# A nanobody against a methyl-accepting chemotaxis protein

The target was a methyl-accepting chemotaxis protein from Lactobacillaceae, possibly a single domain of it.

Target sequence: MKKNLMMVYGQTLSRTIADTEDVQKDLEPYYTKLKTAMDADKLSDLSDADFADIQSEFQDGTDRYLSYNDKLKKLQAPARFMGKHQTLKHAYDTYANACQTMTDSLNVKEHTVDTKKFAQAEADQNEAMDRIIRLIQTIMSTNA

Starting nanobody, numbered sequentially along the chain: EVQLVESGGGLVQAGGSLRLSCVASGIDIKSALMAWYRQPPGNERDWVATILGRYATYADSVKGRFTVSRDNAKNTLYLQMNSLEPEDTATYYCWDLVFGIWGQGTLVTVSS

A model of the two together, with the target as the first chain:
């Protein structure tokens, strides 16, 4: 059975969100360990191995987001959604780059975090994800 | 074959509550883009709520009164409706973006 453009588009959007959530779940224990130590002003209590593992996992997660970003850039949207798709691509690009910025805020050698950069990246991720979800909801409601 | 089957509709007095169910087969709701819509008598279908992974969004008219959720083990999407008003009277449908599949609908009637 030949899939129409909207079906392929919807499948890719659904996969992207599911894959993004899988990365978020994989990173959660590392984020929690780092954030708890940051909030308690106890980054120095993290071992060399702990800090290196956190940075490595953050980079792995960022690389996964960047690969999904590339898939969205290549995705052909139905004509009626071309404008919304451009906005969606921009929002996801912002999300993925903010994740890279957060990863880059870690100094593994010194066991420090650029807390202003980290906080801004966290805010940018949250805002971008909210936009992503709202755009997909709009696309779903228009297609109905 | 993909199917969506809504249930739980009925007659309820204003201020009351109902929980609607949408049982899915042929798709895994864990990774699906799912929504609830409603069609008031003589009107077009209106969006009610969307669940997208862990994220839920709501139409302004139902925000704070309706809650969407799912049970992945039962492959079932839920709509909890509280503080029902006569304006909520409609046939309620669940919908899947990927396959474009609607259920048959379940009628909710809210009396004064």
């Amino acid at each position: 059975m030949k899939k129409n453009l909207m079906m392929v588009y919807g499948q890719t959007l659904s996969r992207t969100i599911a894959d993004t959530e899988d990365v978020q779940k994989d990173l959660e224990p590392y984020y929690t360990k780092l954030k708890t130590a940051m909030d308690a002003d106890k980054l120095s209590d993290l071992s060399d191995a702990d800090f290196a593992d956190i940075q490595s996992e953050f980079q792995d997660g960022t690389d996964r987001y960047l690969s999904y970003n590339d898939k969205l850039k290549k995705l052909q949207a139905p004509a009626r959604f071309m404008g919304k798709h451009q906005t969606l691509k921009h929002a996801y690009d912002t999300y993925a780059n903010a994740c890279q910025t957060m990863t880059d805020s870690l100094n593994v050698k010194e066991h420090t975090v650029d807390t202003k950069k980290f906080a801004q990246a966290e805010a940018d991720q949250n805002e971008a994800m909210d936009r992503i979800i709202r755009l997909i909801q709009t696309i779903m409601s228009t297609n109905a | 074959e993909v199917q969506l089957v809504e249930s739980g509709g009925g007659l309820v007095q204003a201020g009351g509550s109902l929980r609607l169910s949408c049982v899915a087969s042929g798709i895994d709701i864990k990774s699906a883009l799912m929504a609830w819509y409603r069609q008031p008598p003589g009107n077009e279908r209106d969006w009610v709520a969307t669940i997208l992974g862990r994220y839920a969004t709501y139409a302004d008219s139902v925000k704070g009164r309706f809650t969407v959720s799912r049970d992945n083990a039962k492959n079932t999407l839920y709509l909890q409706m509280n503080s029902l008003e006569p304006e909520d009277t409609a046939t309620y449908y669940c919908w899947d973006l990927v396959f474009g599949i609607w259920g048959q609908g379940t009628l909710v009637t809210v009396s004064s």

Nobody measured binding here: every structure and every outcome came from a computational prediction.

## The loops facing Gln11, Glu21 and Met140

The first trial made three swaps in the binder: leucine 33 to tyrosine and alanine 35 to proline in CDR1, and arginine 54 to tryptophan in CDR2. Following these, the target was predicted to be bound worse than by the starting design, our first baseline. Leu33 had rested against the target's Ser14, Ile136 and Met140, and Arg54 against Glu21. The variant could not be placed reliably, so we have no new contacts to compare.

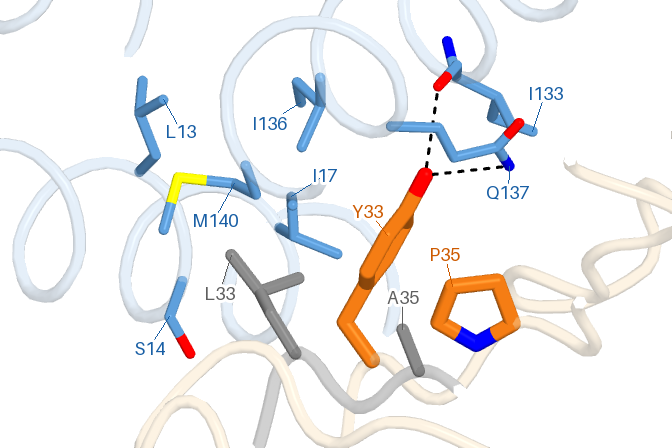
Binder swaps leucine 33 to tyrosine and alanine 35 to proline near target Ser14, Ile136 and Met140, with old side chains gray, new ones orange and target residues blue. Dashes in these pictures mark polar contacts in a single prediction; the discussion ignores those that don't recur across predictions.

Given valine 98 to alanine, in CDR3, the binder was predicted to bind better. Both side chains touched the target's Gln11, so a methyl group sufficed for that contact. Farther away, binder Arg54 gained a salt bridge to Glu21, while binder Leu97 lost touch with Asn143. Perhaps the smaller residue let the nanobody settle differently. This became the baseline.

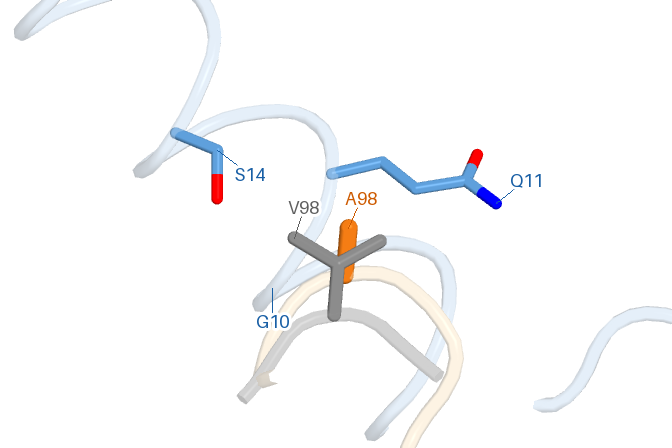
Binder valine 98 to alanine, beside target Gly10, Gln11 and Ser14.

When arginine 54 to serine was applied, predicted binding stayed about flat. Serine kept the backbone hydrogen bond to the target's Glu21 and replaced the salt bridge with another hydrogen bond. Apparently a small neutral partner served this carboxylate about as well as a charged one. The baseline stood.

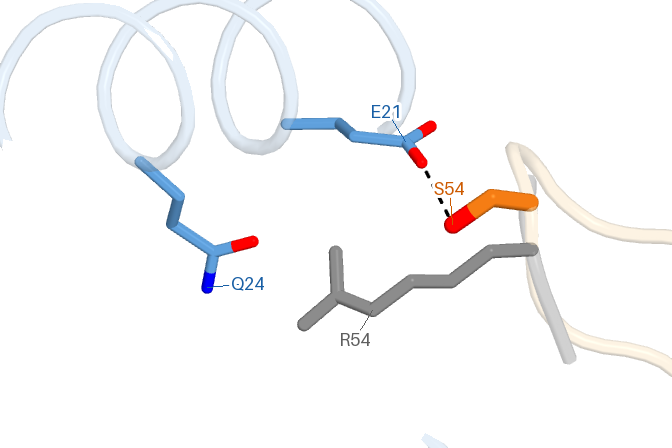
Binder arginine 54 to serine, with target Glu21 and Gln24.

Next came methionine 34 to tryptophan with arginine 54 to glutamine: against the baseline, this variant was predicted to bind more weakly. Binder position 34 only grazed the target's Met140 either way. Gln54 kept the backbone bond to Glu21 but put nothing in place of the salt bridge. That loss, or the bulky tryptophan, may have been responsible, and neither swap was kept.

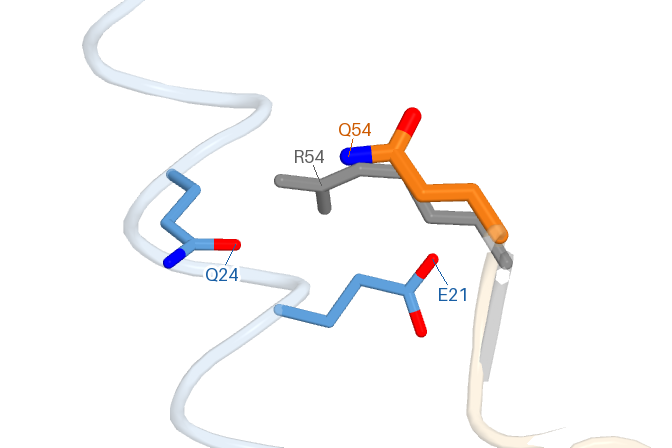
Binder arginine 54 to glutamine, with target Glu21 and Gln24.

## The hydrophobic surface from Met6 to Ile136

Trial five combined lysine 30 to arginine, threonine 57 to lysine and leucine 97 to phenylalanine, and showed a gain in predicted affinity. In CDR3, Phe97 kept leucine's contacts with the target's Met6, Gly10 and Met140, and also reached Phe81, Ile139 and Asn143. A broad aromatic ring plausibly suited this largely nonpolar patch.

Meanwhile, binder Arg30 formed a salt bridge with Asp22, and position 57 moved from the target's Gln137 to Ile133. Binder Thr50 picked up Gln137, although the Arg54 salt bridge and some framework contacts disappeared. We cannot divide the credit among the three swaps, and all entered the baseline.

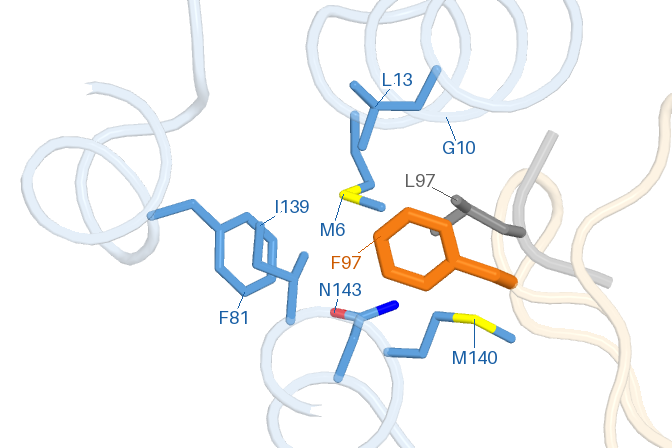
Binder leucine 97 to phenylalanine, among target Met6, Gly10, Phe81, Ile139 and Met140.

The binder bearing leucine 52 to valine outperformed that baseline in the prediction. This CDR2 residue still met the target's Ile133 and Ile136, and now touched Ile17 too. Binder Lys57 gained contact with Gln137, while Arg54 lost a hydrogen bond to Gln24. The shorter, branched side chain may have nested better among the isoleucines. It was carried forward.

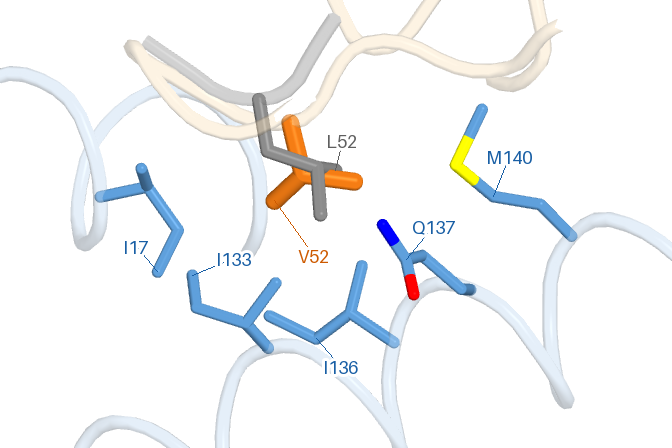
Binder leucine 52 to valine, facing target Ile17, Ile133 and Ile136.

## Along the helix from Ser14 to Glu21

Following serine 31 to tyrosine, in CDR1, the target was predicted to be bound about as well as before. The backbone hydrogen bond to the target's Ser14 survived, and the ring lay against Arg15 and Ala18. Binder Arg54 regained Gln24, but Ala98 lost Gln11. The added contacts brought no clear benefit, and serine stayed.

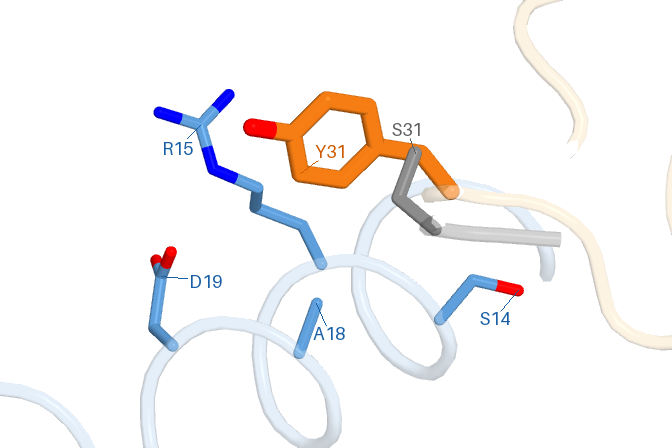
Binder serine 31 to tyrosine, near target Ser14, Arg15 and Ala18.

With leucine 33 to serine and glycine 53 to methionine, the binder was expected to bind worse. Leu33 had touched the target's Leu13, Ser14, Ile136 and Met140; serine retained only Met140. Where glycine had skimmed Ile17 and Glu21, methionine pressed on both and reached Met129 and Ile133. Yet binder Ser31 lost its bond to Ser14, and Val52 lost Ile17, suggesting that the new bulk displaced neighbouring residues. The pair was dropped.

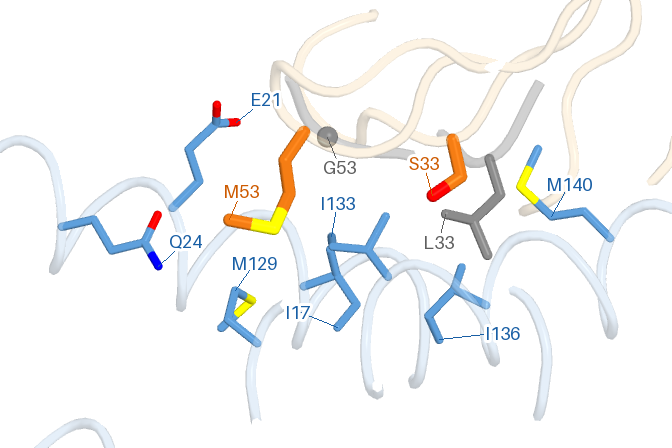
Binder leucine 33 to serine and glycine 53 to methionine, with target Ile17, Glu21, Ile133 and Met140.

When arginine 54 to tyrosine and lysine 57 to arginine were applied, predicted binding went down. Tyr54 touched the target's Glu21 much as arginine had, and Arg57 added a hydrogen bond to Gln137. Elsewhere, binder Ser31 gained a bond to Arg15, while Arg30 lost its salt bridge to Asp22. These mixed changes did not clearly explain the decline, and the baseline held.

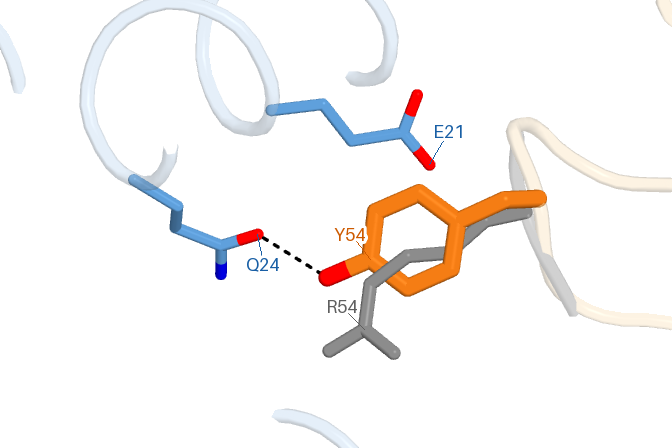
Binder arginine 54 to tyrosine, with target Glu21 and Gln24.

Then came leucine 33 to glycine with glycine 53 to glutamate: this variant was predicted to bind far more weakly than the baseline. No trustworthy arrangement of the complex emerged. The swaps removed a hydrophobic side chain and put an acid where the binder had approached the target's Glu21, so charge repulsion was one possible cause. Both were discarded.

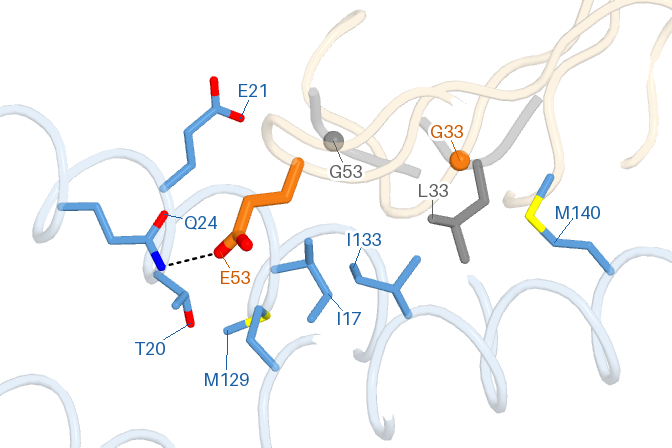
Binder leucine 33 to glycine and glycine 53 to glutamate, near target Ile17, Glu21 and Met140.

## Glu21 and the CDR3 contacts around Met6

Trial eleven paired arginine 54 to serine with glycine 100 to glutamine, for a gain in computed affinity. Ser54 again made both hydrogen bonds to the target's Glu21. In CDR3, Gln100 reached Met6, where glycine had made no lasting contact. Binder Ser31 also settled against Ser14, while Val52 lost Ile133. Serine's earlier neutral result hinted at glutamine as the contributor, but that test used a different baseline. Both swaps were kept.

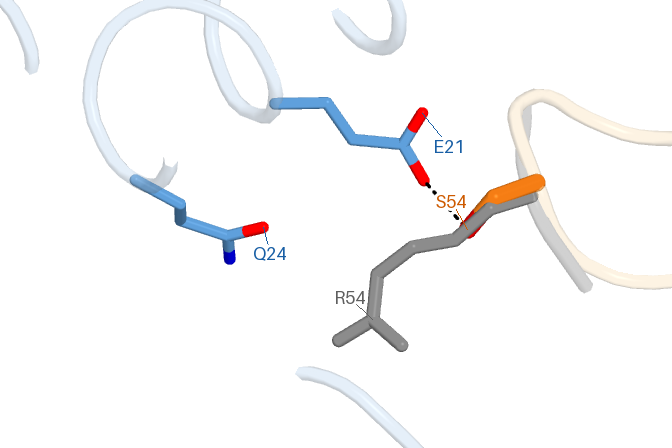
Binder arginine 54 to serine, beside target Glu21 and Gln24.

The binder bearing serine 54 to histidine, alanine 56 to asparagine and phenylalanine 99 to glutamine was predicted to underperform the baseline. His54 preserved both bonds to the target's Glu21, and position 56 still only brushed Gln137. Gln99 touched Met7 but lost phenylalanine's contact with Gln11. Giving up that ring was a plausible cost, though it was never tested alone. None was adopted.

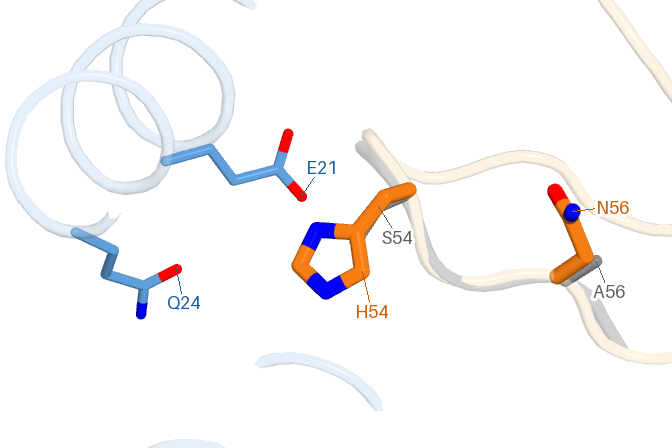
Binder serine 54 to histidine and alanine 56 to asparagine, with target Glu21 and Gln24.

Following phenylalanine 97 to isoleucine, the target was predicted to be bound far worse. Isoleucine kept the target's Met6, Gly10 and Met140, but no longer reached Tyr9, Phe81 or Ile139. Binder Ser31 also slipped off Ser14. Both residues are hydrophobic, so this single swap suggested that the ring's size and shape mattered. Phenylalanine stayed.

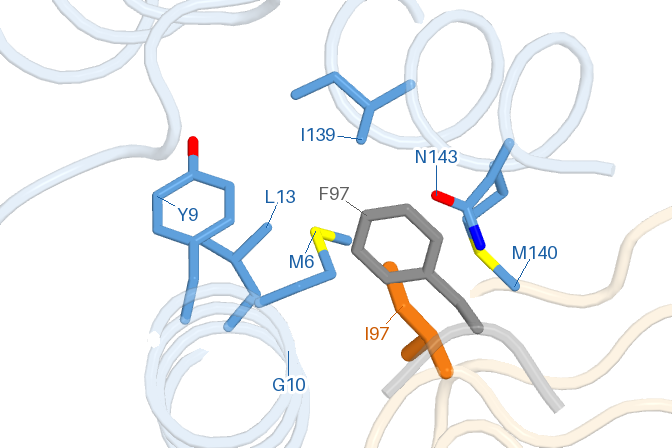
Binder phenylalanine 97 to isoleucine, among target Met6, Tyr9, Gly10, Ile139 and Met140.

## From CDR1 and CDR2 across to Arg80

Given serine 31 to tyrosine and glycine 53 to alanine, the binder was expected to bind worse. Tyr31 again lay on the target's Arg15 and Ala18, with a backbone bond to Ser14, and Ala53 pressed against Ile17 and Glu21. The contacts alone did not explain the loss. Since tyrosine had been tolerated on an earlier baseline, suspicion fell on position 53, where glycine may have provided clearance or backbone freedom. The baseline was unchanged.

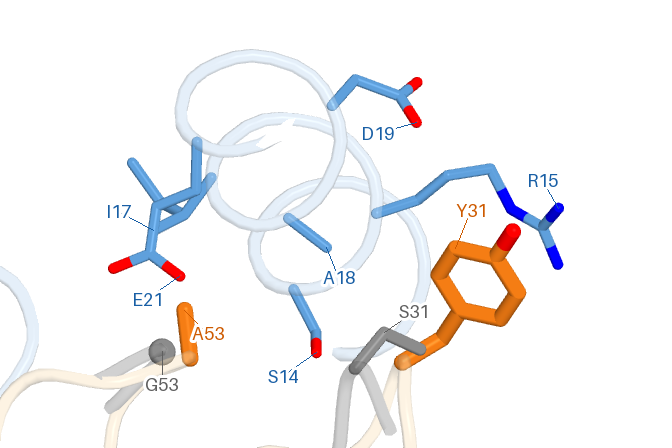
Binder serine 31 to tyrosine and glycine 53 to alanine, along target Ser14, Arg15, Ile17, Ala18 and Glu21.

When glutamine 100 to arginine was applied, modelled binding fell. Arginine still touched the target's Met6, but brought a positive charge close to its Arg80. Binder Phe97 lost Tyr9, and Ser31 lost Ser14. Repulsion between the two arginines was a likely explanation, and glutamine was retained.

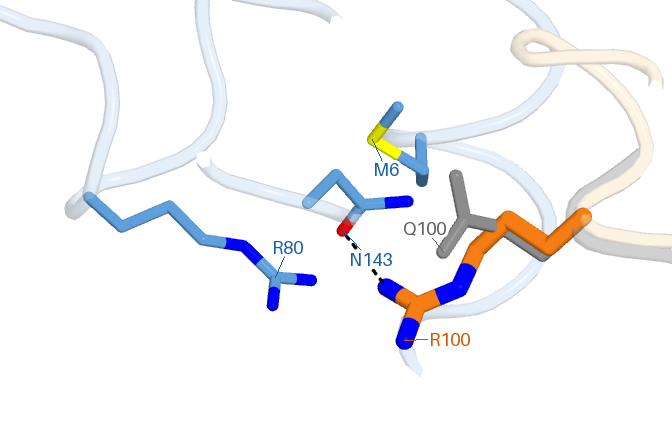
Binder glutamine 100 to arginine, near target Met6, Arg80 and Asn143.

For leucine 33 to glycine on its own, variant and baseline were predicted to bind about the same. Glycine gave up the target's Leu13 and Ile136 and only skimmed Ser14 and Met140. Binder Ser31 and Phe97 also lost contacts, but framework Tyr37 and Trp47 gained some around the target's Ser141 and Asn143, perhaps compensating. Leucine stayed, yet it looked dispensable here, which pointed toward position 53 in the earlier paired losses.

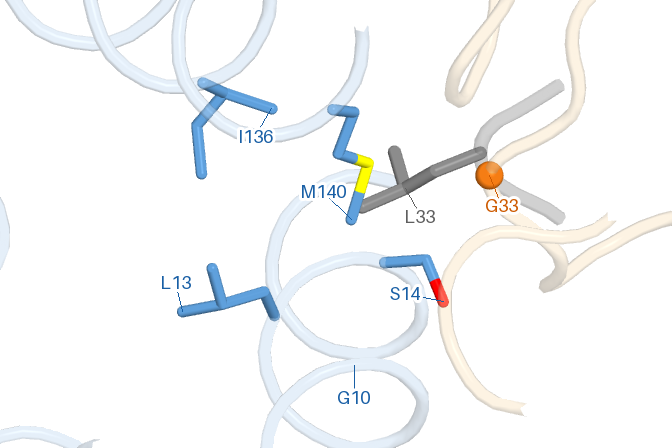
Binder leucine 33 to glycine, with target Leu13, Ser14, Ile136 and Met140.

Serine 54 to threonine showed essentially no change in predicted affinity. Threonine kept both hydrogen bonds to the target's Glu21 and added some packing against it. Either small hydroxyl side chain seemed adequate, and serine remained.

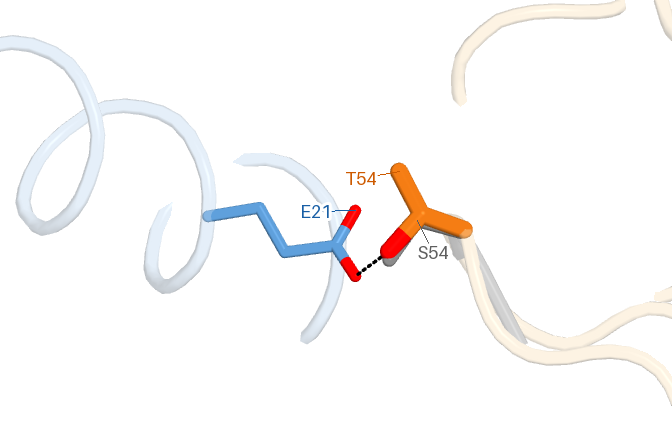
Binder serine 54 to threonine, beside target Glu21.

The binder bearing serine 31 to asparagine, leucine 33 to isoleucine and glycine 53 to lysine fell far below the baseline in the prediction. Position 31 shifted from the target's Ser14 to Ala18, and both Ile33 and Val52 lost Ile136. Lys53 made a salt bridge with Asp22 and a hydrogen bond to the backbone of Ala18. Those attractive additions may have come at the expense of hydrophobic packing, and the swaps were not kept.

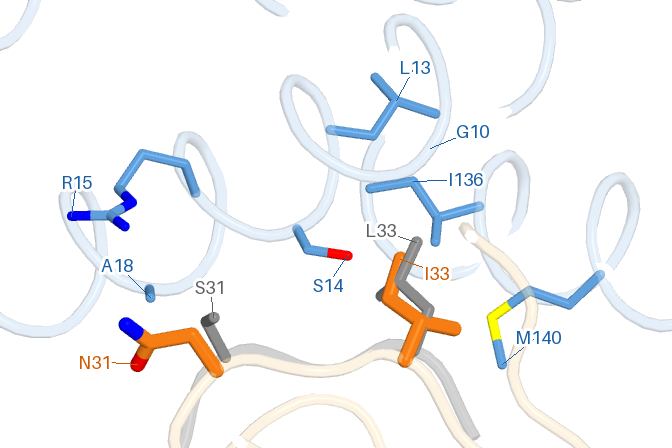
Binder serine 31 to asparagine and leucine 33 to isoleucine, near target Ser14, Ala18, Ile136 and Met140.

## What this target wants from a binder

The best design was the one from trial eleven, predicted to bind far better than the start, with a confidently modelled interface. It carried Arg30, Val52, Ser54, Lys57, Phe97, Ala98 and Gln100.

Final sequence: EVQLVESGGGLVQAGGSLRLSCVASGIDIRSALMAWYRQPPGNERDWVATIVGSYAKYADSVKGRFTVSRDNAKNTLYLQMNSLEPEDTATYYCWDFAFQIWGQGTLVTVSS

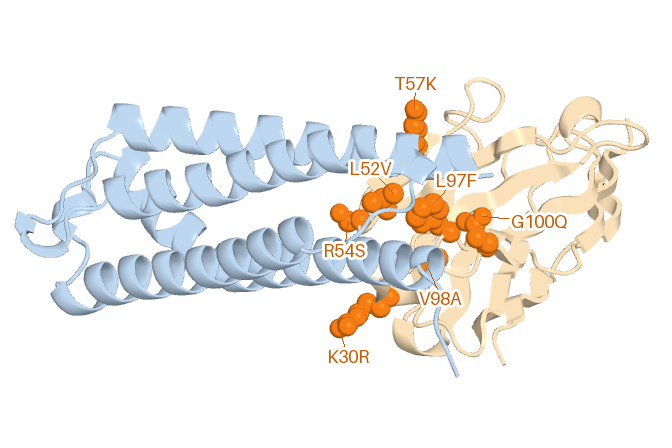
The whole final complex, with the target pale blue, the binder pale orange and side chains that differ from the start as orange spheres.

Most clearly, the predictions favored phenylalanine at binder position 97, spanning the target's Met6, Tyr9, Gly10, Phe81, Ile139 and Met140. Beside it, they favored a small alanine at 98 against Gly10 and Gln11, and neutral glutamine over arginine at 100, near Arg80. Keeping Phe99 against Met7 and Gln11 had less direct support.

In CDR2, they favored compact, hydrophobic valine at 52 against the target's Ile17 and Ile136. Position 54 held a backbone bond to Glu21, and a small hydroxyl side chain sufficed there. Binder Leu33, Thr50 and Trp95 surrounded Met140, although Leu33 could be removed at little predicted cost. Arg30 and Lys57 were never shown to help individually.

The predictions argued against trading the ring at 97 for isoleucine, placing positive charge near the target's Arg80, and replacing binder Gly53. Every variant with a side chain at 53 fared worse, though each carried other swaps too. Added contacts, even a salt bridge, did not by themselves make a design better in these predictions.